# Editing a nanobody against the flagellar chaperone FliS

A tryptophan, the only one in the target sequence, sits on a helix at the site studied here. The target is FliS, a flagellar secretion chaperone from Eubacteriales, and the binder is a nanobody. All structures and binding outcomes are computed estimates, and none has been measured.

Target sequence: MLENPYQQYKQISIMTASPGELTLMLYDGCLKQIGLANKFIDSHEKKNIALQKAQAILTELMSTLDMDYEISYNLFHMYEFIFRLLVHANIKNSKEDLDHASALLSDLRQAWAETVNKHRRGLHNDE

Starting binder: QVQLVESGGGLVQAGGSLRLSCAASGYTSGIFLMGWFRQAPGKEREGVAAMFGISGLPLYADSVKGRFTISRDKGKNTVYLQMDSLKPEDTATYYCAAITYRMFSSASYQWGQGTQVTVSS

In silico complex, binder last:
Amino acid sequence: MLENPYQQYKQISIMTASPGELTLMLYDGCLKQIGLANKFIDSHEKKNIALQKAQAILTELMSTLDMDYEISYNLFHMYEFIFRLLVHANIKNSKEDLDHASALLSDLRQAWAETVNKHRRGLHNDE
Amino acid sequence: QVQLVESGGGLVQAGGSLRLSCAASGYTSGIFLMGWFRQAPGKEREGVAAMFGISGLPLYADSVKGRFTISRDKGKNTVYLQMDSLKPEDTATYYCAAITYRMFSSASYQWGQGTQVTVSS
Repeated sequence: MLENPYQQYKQISIMTASPGELTLMLYDGCLKQIGLANKFIDSHEKKNIALQKAQAILTELMSTLDMDYEISYNLFHMYEFIFRLLVHANIKNSKEDLDHASALLSDLRQAWAETVNKHRRGLHNDE
Repeated sequence: QVQLVESGGGLVQAGGSLRLSCAASGYTSGIFLMGWFRQAPGKEREGVAAMFGISGLPLYADSVKGRFTISRDKGKNTVYLQMDSLKPEDTATYYCAAITYRMFSSASYQWGQGTQVTVSS
């Protein structure tokens, strides 16, 4: 049985949060809210609350972007596309759109987690 | 530059409650995460609870989950920590912290002066 990475990651972030770990916490929070929306798809109120929280977390992720980096434009467009999937899913009660948003966000999380684990040794010469 | 002012600490018997406040002033538009750390004598500073600046997503240490509740006012510049069912182990200096962060950069911490919480048995 896989350990709950959210629980272990949360412990690390509270004690010794790094920039990458804070970003992973936002991804995990957003994925949790999309999962809740999927669970409560037949309850308009509970689904809408979960999706509003997921959308707010995406807005937070966009606000962390430093647009001096070219990759930030690509991330902004991806976050904005996921945001639109959530809006569309809410309007149409679409599990397909929720699954699509979750899959994209999971891929982004995995890529970010790999980057965090590799250390940014060549990119932080002046730090 | 963000300035942080804590209040609400004090002495309380075990099982009691306290409410901490932390007001942020100055340049607050970049706050990514705001909340509390605590440090007891002879121990390392540990995170207690925090709230993300835009989403309001709360984070709690396992040791306080279910007993402490973080919240904020409408203006989002003041966060509150409601501490219920207090235990002697919660005795510590509580520091408010505000964290600014951009992706691919280091996080920057601003700290308040600290407020003492003492829980007697």

Residues are numbered sequentially along each chain, without an antibody numbering scheme. Each trial edits the baseline, meaning the best design so far.

## Lysine in place of Phe52

The binder's Phe52, in CDR2, rests against the target's Leu26 and Glu60. Does lysine here carry a binding penalty?

Yes, a large one is predicted, and the complex has no reliable pose. Lysine could in principle pair with the glutamate, but losing a ring beside leucine probably costs more.

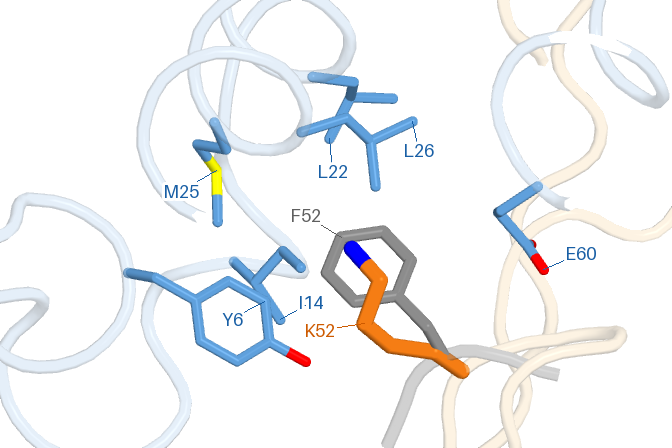
Lysine in place of Phe52 near Leu22, Leu26 and Glu60, with the old side chain gray, the new one orange and target residues blue. In every panel, a dashed line is a polar contact in that particular model; only those that persist from model to model count as bonds in the text.

## Serine in place of Thr100

Thr100, in the binder's CDR3, has no lasting contact with FliS. How would the binder fare with serine?

Likely on par with the baseline, which stays. Serine makes no lasting contact either, so the missing methyl group seems unimportant.

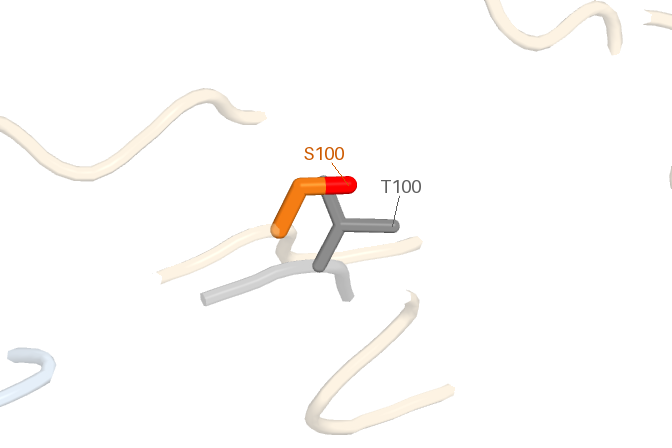
Serine in place of Thr100, with no target residue close enough to draw.

## Aspartate in place of Tyr101

The binder's Tyr101, in CDR3, lies against the target's Pro19 and Thr64. What outcome is expected from aspartate?

Binding is likely comparable, and the baseline stays. Aspartate has no stable contact, and the binder's Met103 loses its backbone hydrogen bond to the target's Thr64. New packing may compensate, including the binder's Phe104 on the target's Pro19.

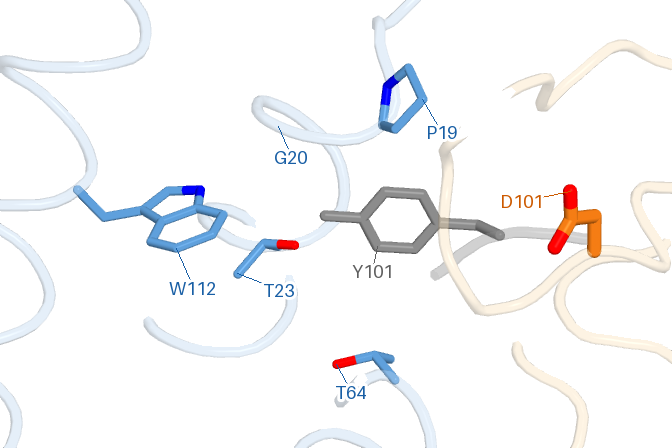
Aspartate in place of Tyr101 near the target's Pro19, Thr64 and Trp112.

## Lysine in place of Phe32

Phe32, in the binder's CDR1, touches the target's Leu22, Leu26 and Thr64. Would lysine make it bind any differently?

Yes, more strongly in the prediction, and this becomes the baseline. Lys32 hydrogen-bonds to the backbone of the target's Ser63. The binder's Leu57 now meets the target's Leu26 and Gly29, and its Glu44 meets the target's Met15. A new polar anchor with repacking around it plausibly outweighs the lost ring.

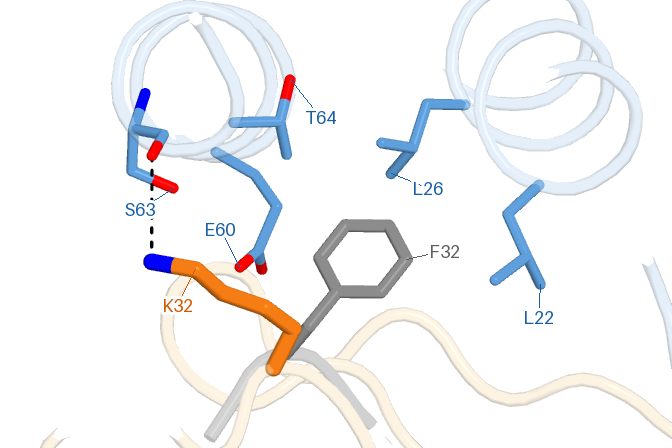
Lysine in place of Phe32 near the target's Leu22, Leu26, Ser63 and Thr64.

## Isoleucine in place of Leu57, asparagine in place of Leu59, leucines in place of Ile99 and Arg102

The binder's Leu57 touches the target's Leu26, Gly29 and Ile57, while its Leu59 touches Met25. Its Ile99 grazes the target's Leu22, and its Arg102 lies against Asp66 and hydrogen-bonds to the Leu65 backbone. Are these edits expected to increase affinity?

No, a large decrease is expected. The new isoleucine keeps only the target's Ile57, and the asparagine trades Met25 for Ile14. The binder's Leu99 still grazes the target's Leu22, while its Leu102 meets Thr64 and Asp66 without the hydrogen bond. Both packing and polar losses may contribute, but this trial cannot separate them.

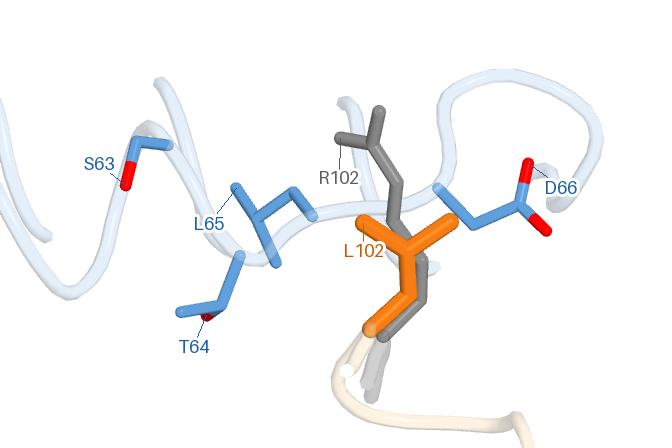
Leucine in place of Arg102 near the target's Thr64, Leu65 and Asp66.

## Serine in place of Phe52

The binder's Phe52 now contacts the target's Leu22, Leu26 and Glu60. Is there a penalty for serine?

Yes, a severe one is predicted, with no dependable pose. A small polar group probably leaves the leucines uncovered.

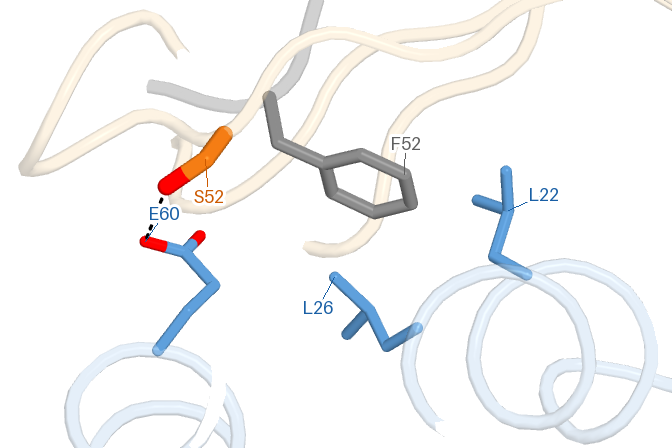
Serine in place of Phe52 near the target's Leu22, Leu26 and Glu60.

## Leucine in place of Ile99

The binder's Ile99, in CDR3, only brushes the target's Leu22. How would it fare with leucine as the sole edit?

Likely worse than the baseline. Leucine brushes the same residue, so its own contacts do not explain the result. Packing on the target's Met15, Thr23 and Ile57 disappears elsewhere, perhaps through a loop shift. This edit may account for part of the earlier combined loss.

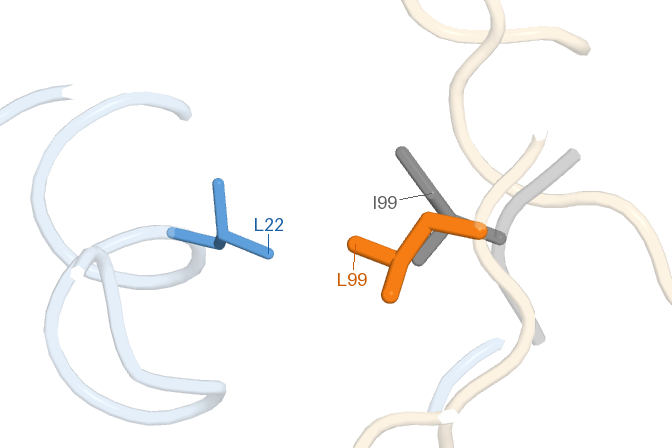
Leucine in place of Ile99 beside the target's Leu22.

## Serine in place of Tyr101

The binder's Tyr101 now covers the target's Pro19, Leu22 and Thr64. What should be expected from serine?

Binding is likely to be badly impaired, and no trustworthy pose emerges. Aspartate is tolerated here in the starting design, where the binder's Phe32 also covers the target's Leu22 and Thr64. With that ring gone, tyrosine may matter more, though the replacements also differ.

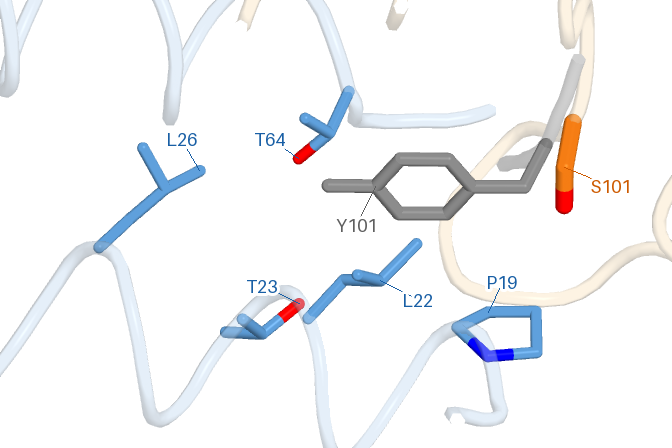
Serine in place of Tyr101 near the target's Pro19, Leu22 and Thr64.

## Glycine in place of Ile54

The binder's Ile54, in CDR2, leans on the target's Thr59 and Glu60, and its backbone hydrogen-bonds to Glu60. Would glycine change binding?

Yes, the modelled binding is weaker. The hydrogen bond survives but the packing goes, suggesting that the side chain makes its own contribution. Glycine may also loosen the loop.

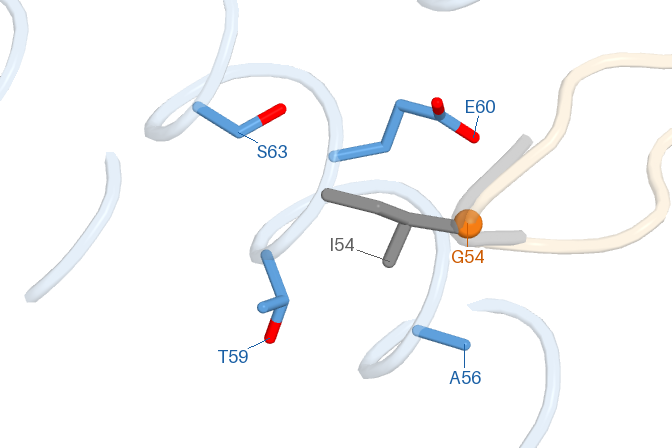
Glycine in place of Ile54 near the target's Thr59 and Glu60.

## Histidine in place of Ser55, methionine in place of Leu59, valine in place of Tyr101, tyrosine in place of Ala107

The binder's Ser55 nestles against the target's Ala56 and Ile57 and hydrogen-bonds to Glu60. Its Leu59 touches the target's Met25, its Tyr101 covers Pro19, Leu22 and Thr64, and its Ala107 meets Pro19. Should affinity rise with these edits?

No, a steep fall is expected, and the pose is unresolved. Histidine may crowd the serine's niche and valine may cover too little, but neither is tested alone.

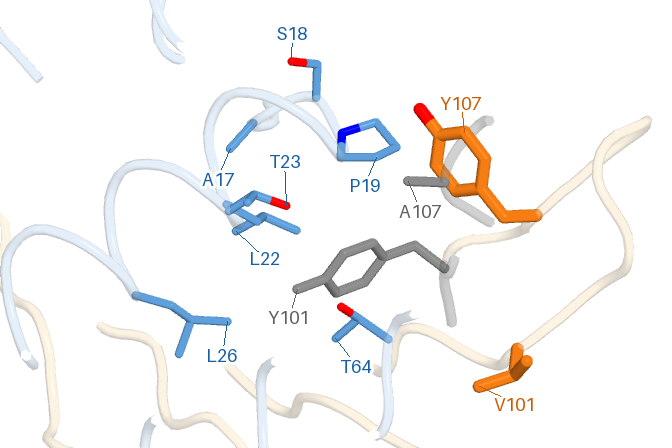
Tyrosine in place of Ala107 and valine in place of Tyr101, laid onto the earlier design's pose near the target's Pro19, Leu22 and Thr64.

## Asparagine in place of Phe52

The binder's Phe52 spans the target's Leu22, Leu26 and Glu60. Does asparagine bring a penalty?

Yes, a heavy one is predicted, without a credible pose. Lysine, serine and asparagine differ in size and charge, so their shared problem is probably the missing hydrophobic ring.

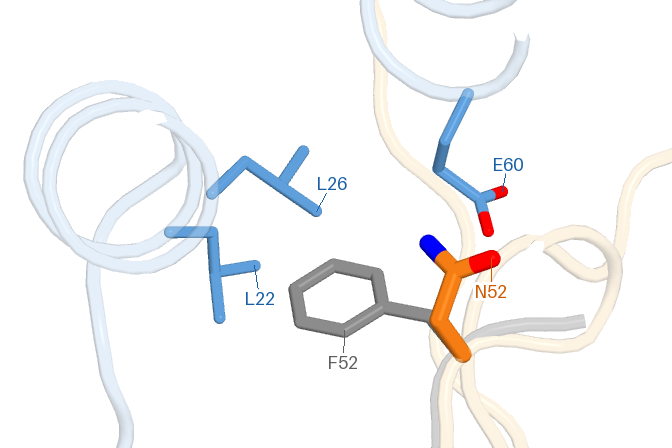
Asparagine in place of Phe52, laid onto the earlier design's pose near the target's Leu22, Leu26 and Glu60.

## Serine in place of Gly53

The binder's Gly53, in CDR2, just reaches the target's Glu60. How would serine fare?

Likely level with the baseline, which is retained. The contact remains marginal, and there appears to be room for a small side chain.

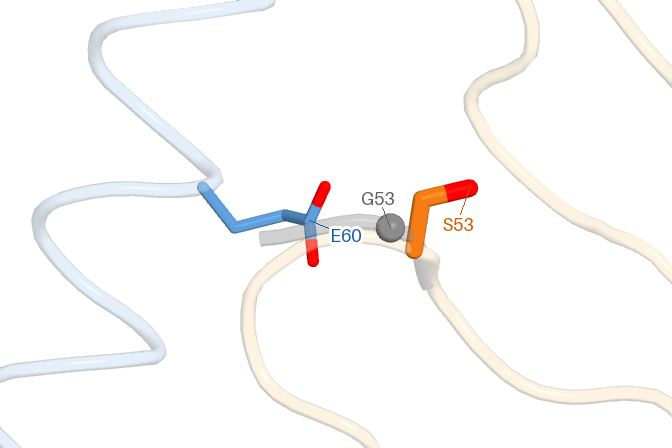
Serine in place of Gly53 beside the target's Glu60.

## Valine in place of Leu57

The binder's Leu57, in CDR2, sits against the target's Leu26, Gly29 and Ile57. What is the expected result with valine?

Binding is likely impaired. Valine keeps only the target's Ile57, as isoleucine does here, and the binder's Tyr109 loses a hydrogen bond to the target's Ala17 backbone. Side chains that branch close to the backbone seem to lack leucine's reach.

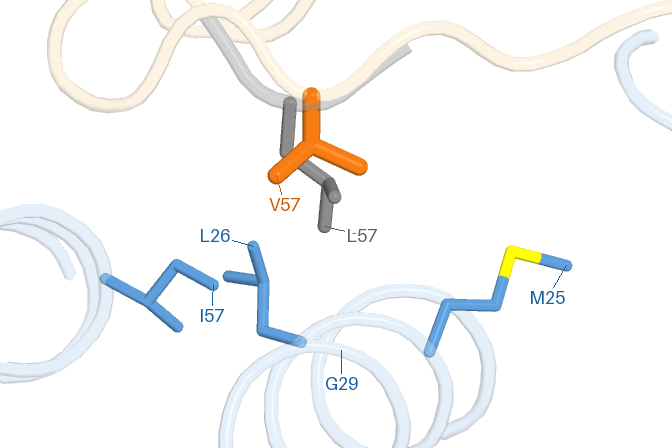
Valine in place of Leu57 near the target's Leu26, Gly29 and Ile57.

## Threonine in place of Ser55, isoleucine in place of Leu57, lysine in place of Leu59, valine in place of Tyr109

The binder's Ser55 hydrogen-bonds to the target's Glu60, its Leu57 touches Leu26, Gly29 and Ile57, and its Leu59 touches Met25. Its Tyr109 rests on the target's Thr16 and bonds to the Ala17 backbone. Would these edits alter binding?

Yes, it is predicted to be far weaker, with no settled pose. Charge beside a methionine and the loss of tyrosine's hydroxyl are possible causes, but no edit can be singled out.

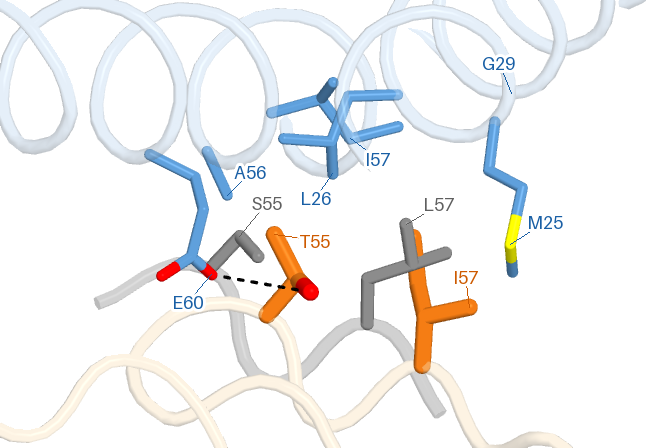
Threonine in place of Ser55 and isoleucine in place of Leu57 near the target's Leu26, Ala56, Ile57 and Glu60.

## Methionine in place of Phe104

The binder's Phe104, in CDR3, contacts the target's Tyr69, Ile71 and Trp112. Is methionine expected to increase affinity?

No change is expected, so the baseline stays. Methionine keeps the target's Tyr69 and Ile71 but loses Trp112. A flexible hydrophobic chain apparently serves about as well as a ring.

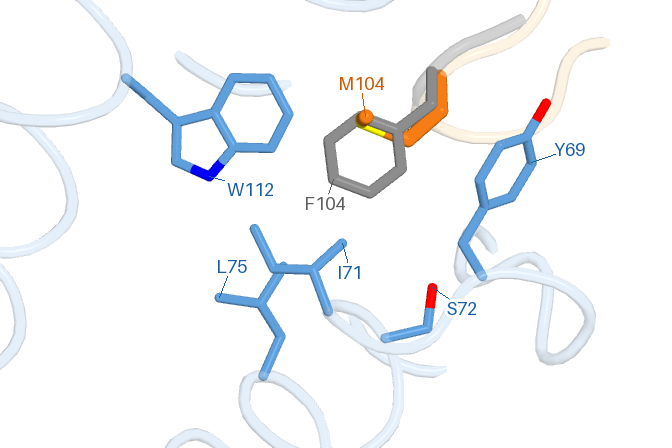
Methionine in place of Phe104 near the target's Tyr69, Ile71 and Trp112.

## Lysine in place of Ala107

The binder's Ala107, in CDR3, touches the target's Pro19. Is there any penalty for lysine?

None; the prediction is a bonus, and this becomes the baseline. Lys107 still meets the target's Pro19 and adds hydrogen bonds to the backbone of Ile14, Met15 and Ala17. The binder's Tyr109 moves its bond from the target's Ala17 to Met15. The loop's carbonyl oxygens probably make a good nest for lysine's positive tip.

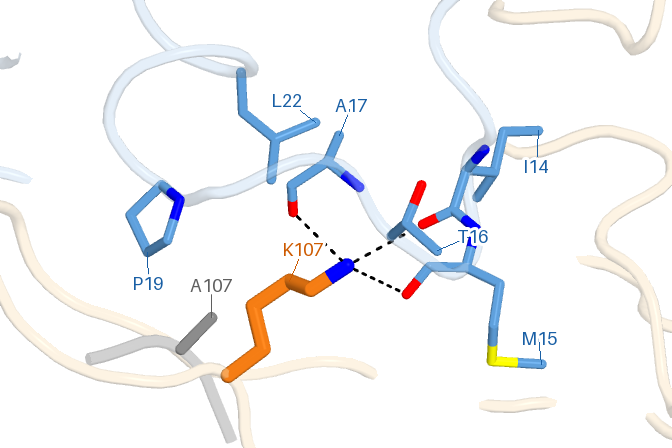
Lysine in place of Ala107 near the target's Ile14, Met15, Ala17 and Pro19.

## Aspartates in place of Ser29 and Gly53, alanine in place of Pro58, leucine in place of Met103

The binder's Ser29 and Pro58 have no lasting target contact, and its Gly53 grazes the target's Glu60. Its Met103 touches the target's Leu65, Leu75 and Trp112 and shares a backbone hydrogen bond with Thr64. How would these edits fare?

Likely better than the baseline, and all are kept. The binder's Asp29 and Ala58 make no steady contact, and its Asp53 still only grazes Glu60. Its Leu103 retains the hydrogen bond and Trp112 but loses the target's leucines. The contacts do not explain the gain, and no single edit can take the credit.

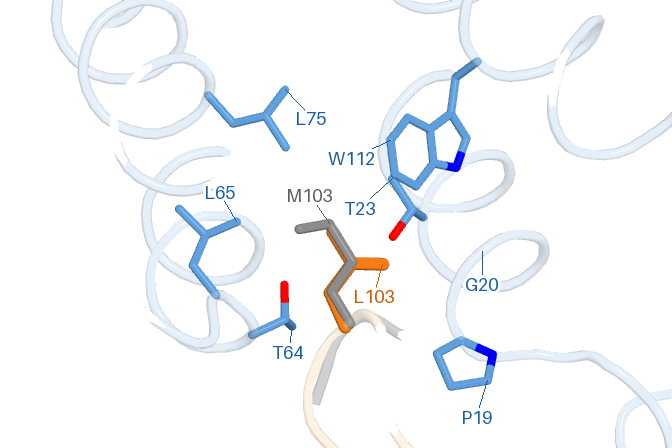
Leucine in place of Met103 near the target's Thr64, Leu65, Leu75 and Trp112.

## The resulting design

The best design carries Asp29, Lys32, Asp53, Ala58, Leu103 and Lys107. It is predicted to bind far better than the starting binder, with a confidently modelled interface.

Final binder: QVQLVESGGGLVQAGGSLRLSCAASGYTDGIKLMGWFRQAPGKEREGVAAMFDISGLALYADSVKGRFTISRDKGKNTVYLQMDSLKPEDTATYYCAAITYRLFSSKSYQWGQGTQVTVSS

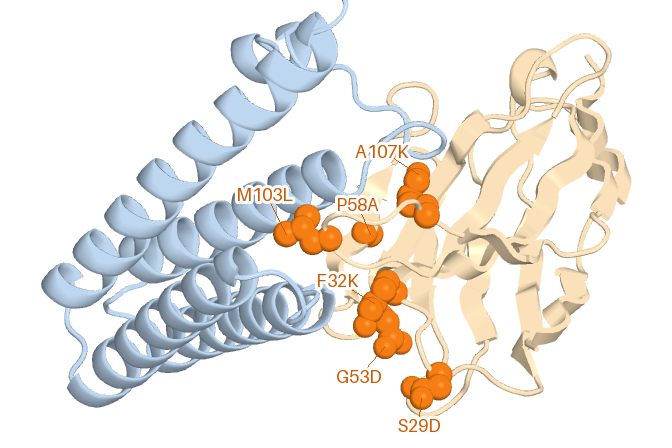
The final complex, with the target pale blue, the binder pale orange and side chains that differ from the start as orange spheres.

## What FliS wants from a binder

The predictions favor hydrophobic cover over the target's Pro19, Leu22 and Leu26, supplied by the binder's Phe52, Leu57 and, alongside Lys32, Tyr101. At the target's Glu60, they favor the packing of the binder's Ile54, while its Ser55 supplies hydrogen bonds in the best design. Near the target's Tyr69 and Ile71, binder position 104 accepts phenylalanine or methionine.

They also favor lysines that reach the target's backbone, from binder position 32 to Ser63 and from 107 to the loop spanning Ile14 to Ala17.

The edits to avoid on the binder are polar residues at 52, glycine at 54, valine at 57, leucine at 99, and serine at 101 when Lys32 is present. Positions 53 and 100, with little or no target contact, tolerate serine.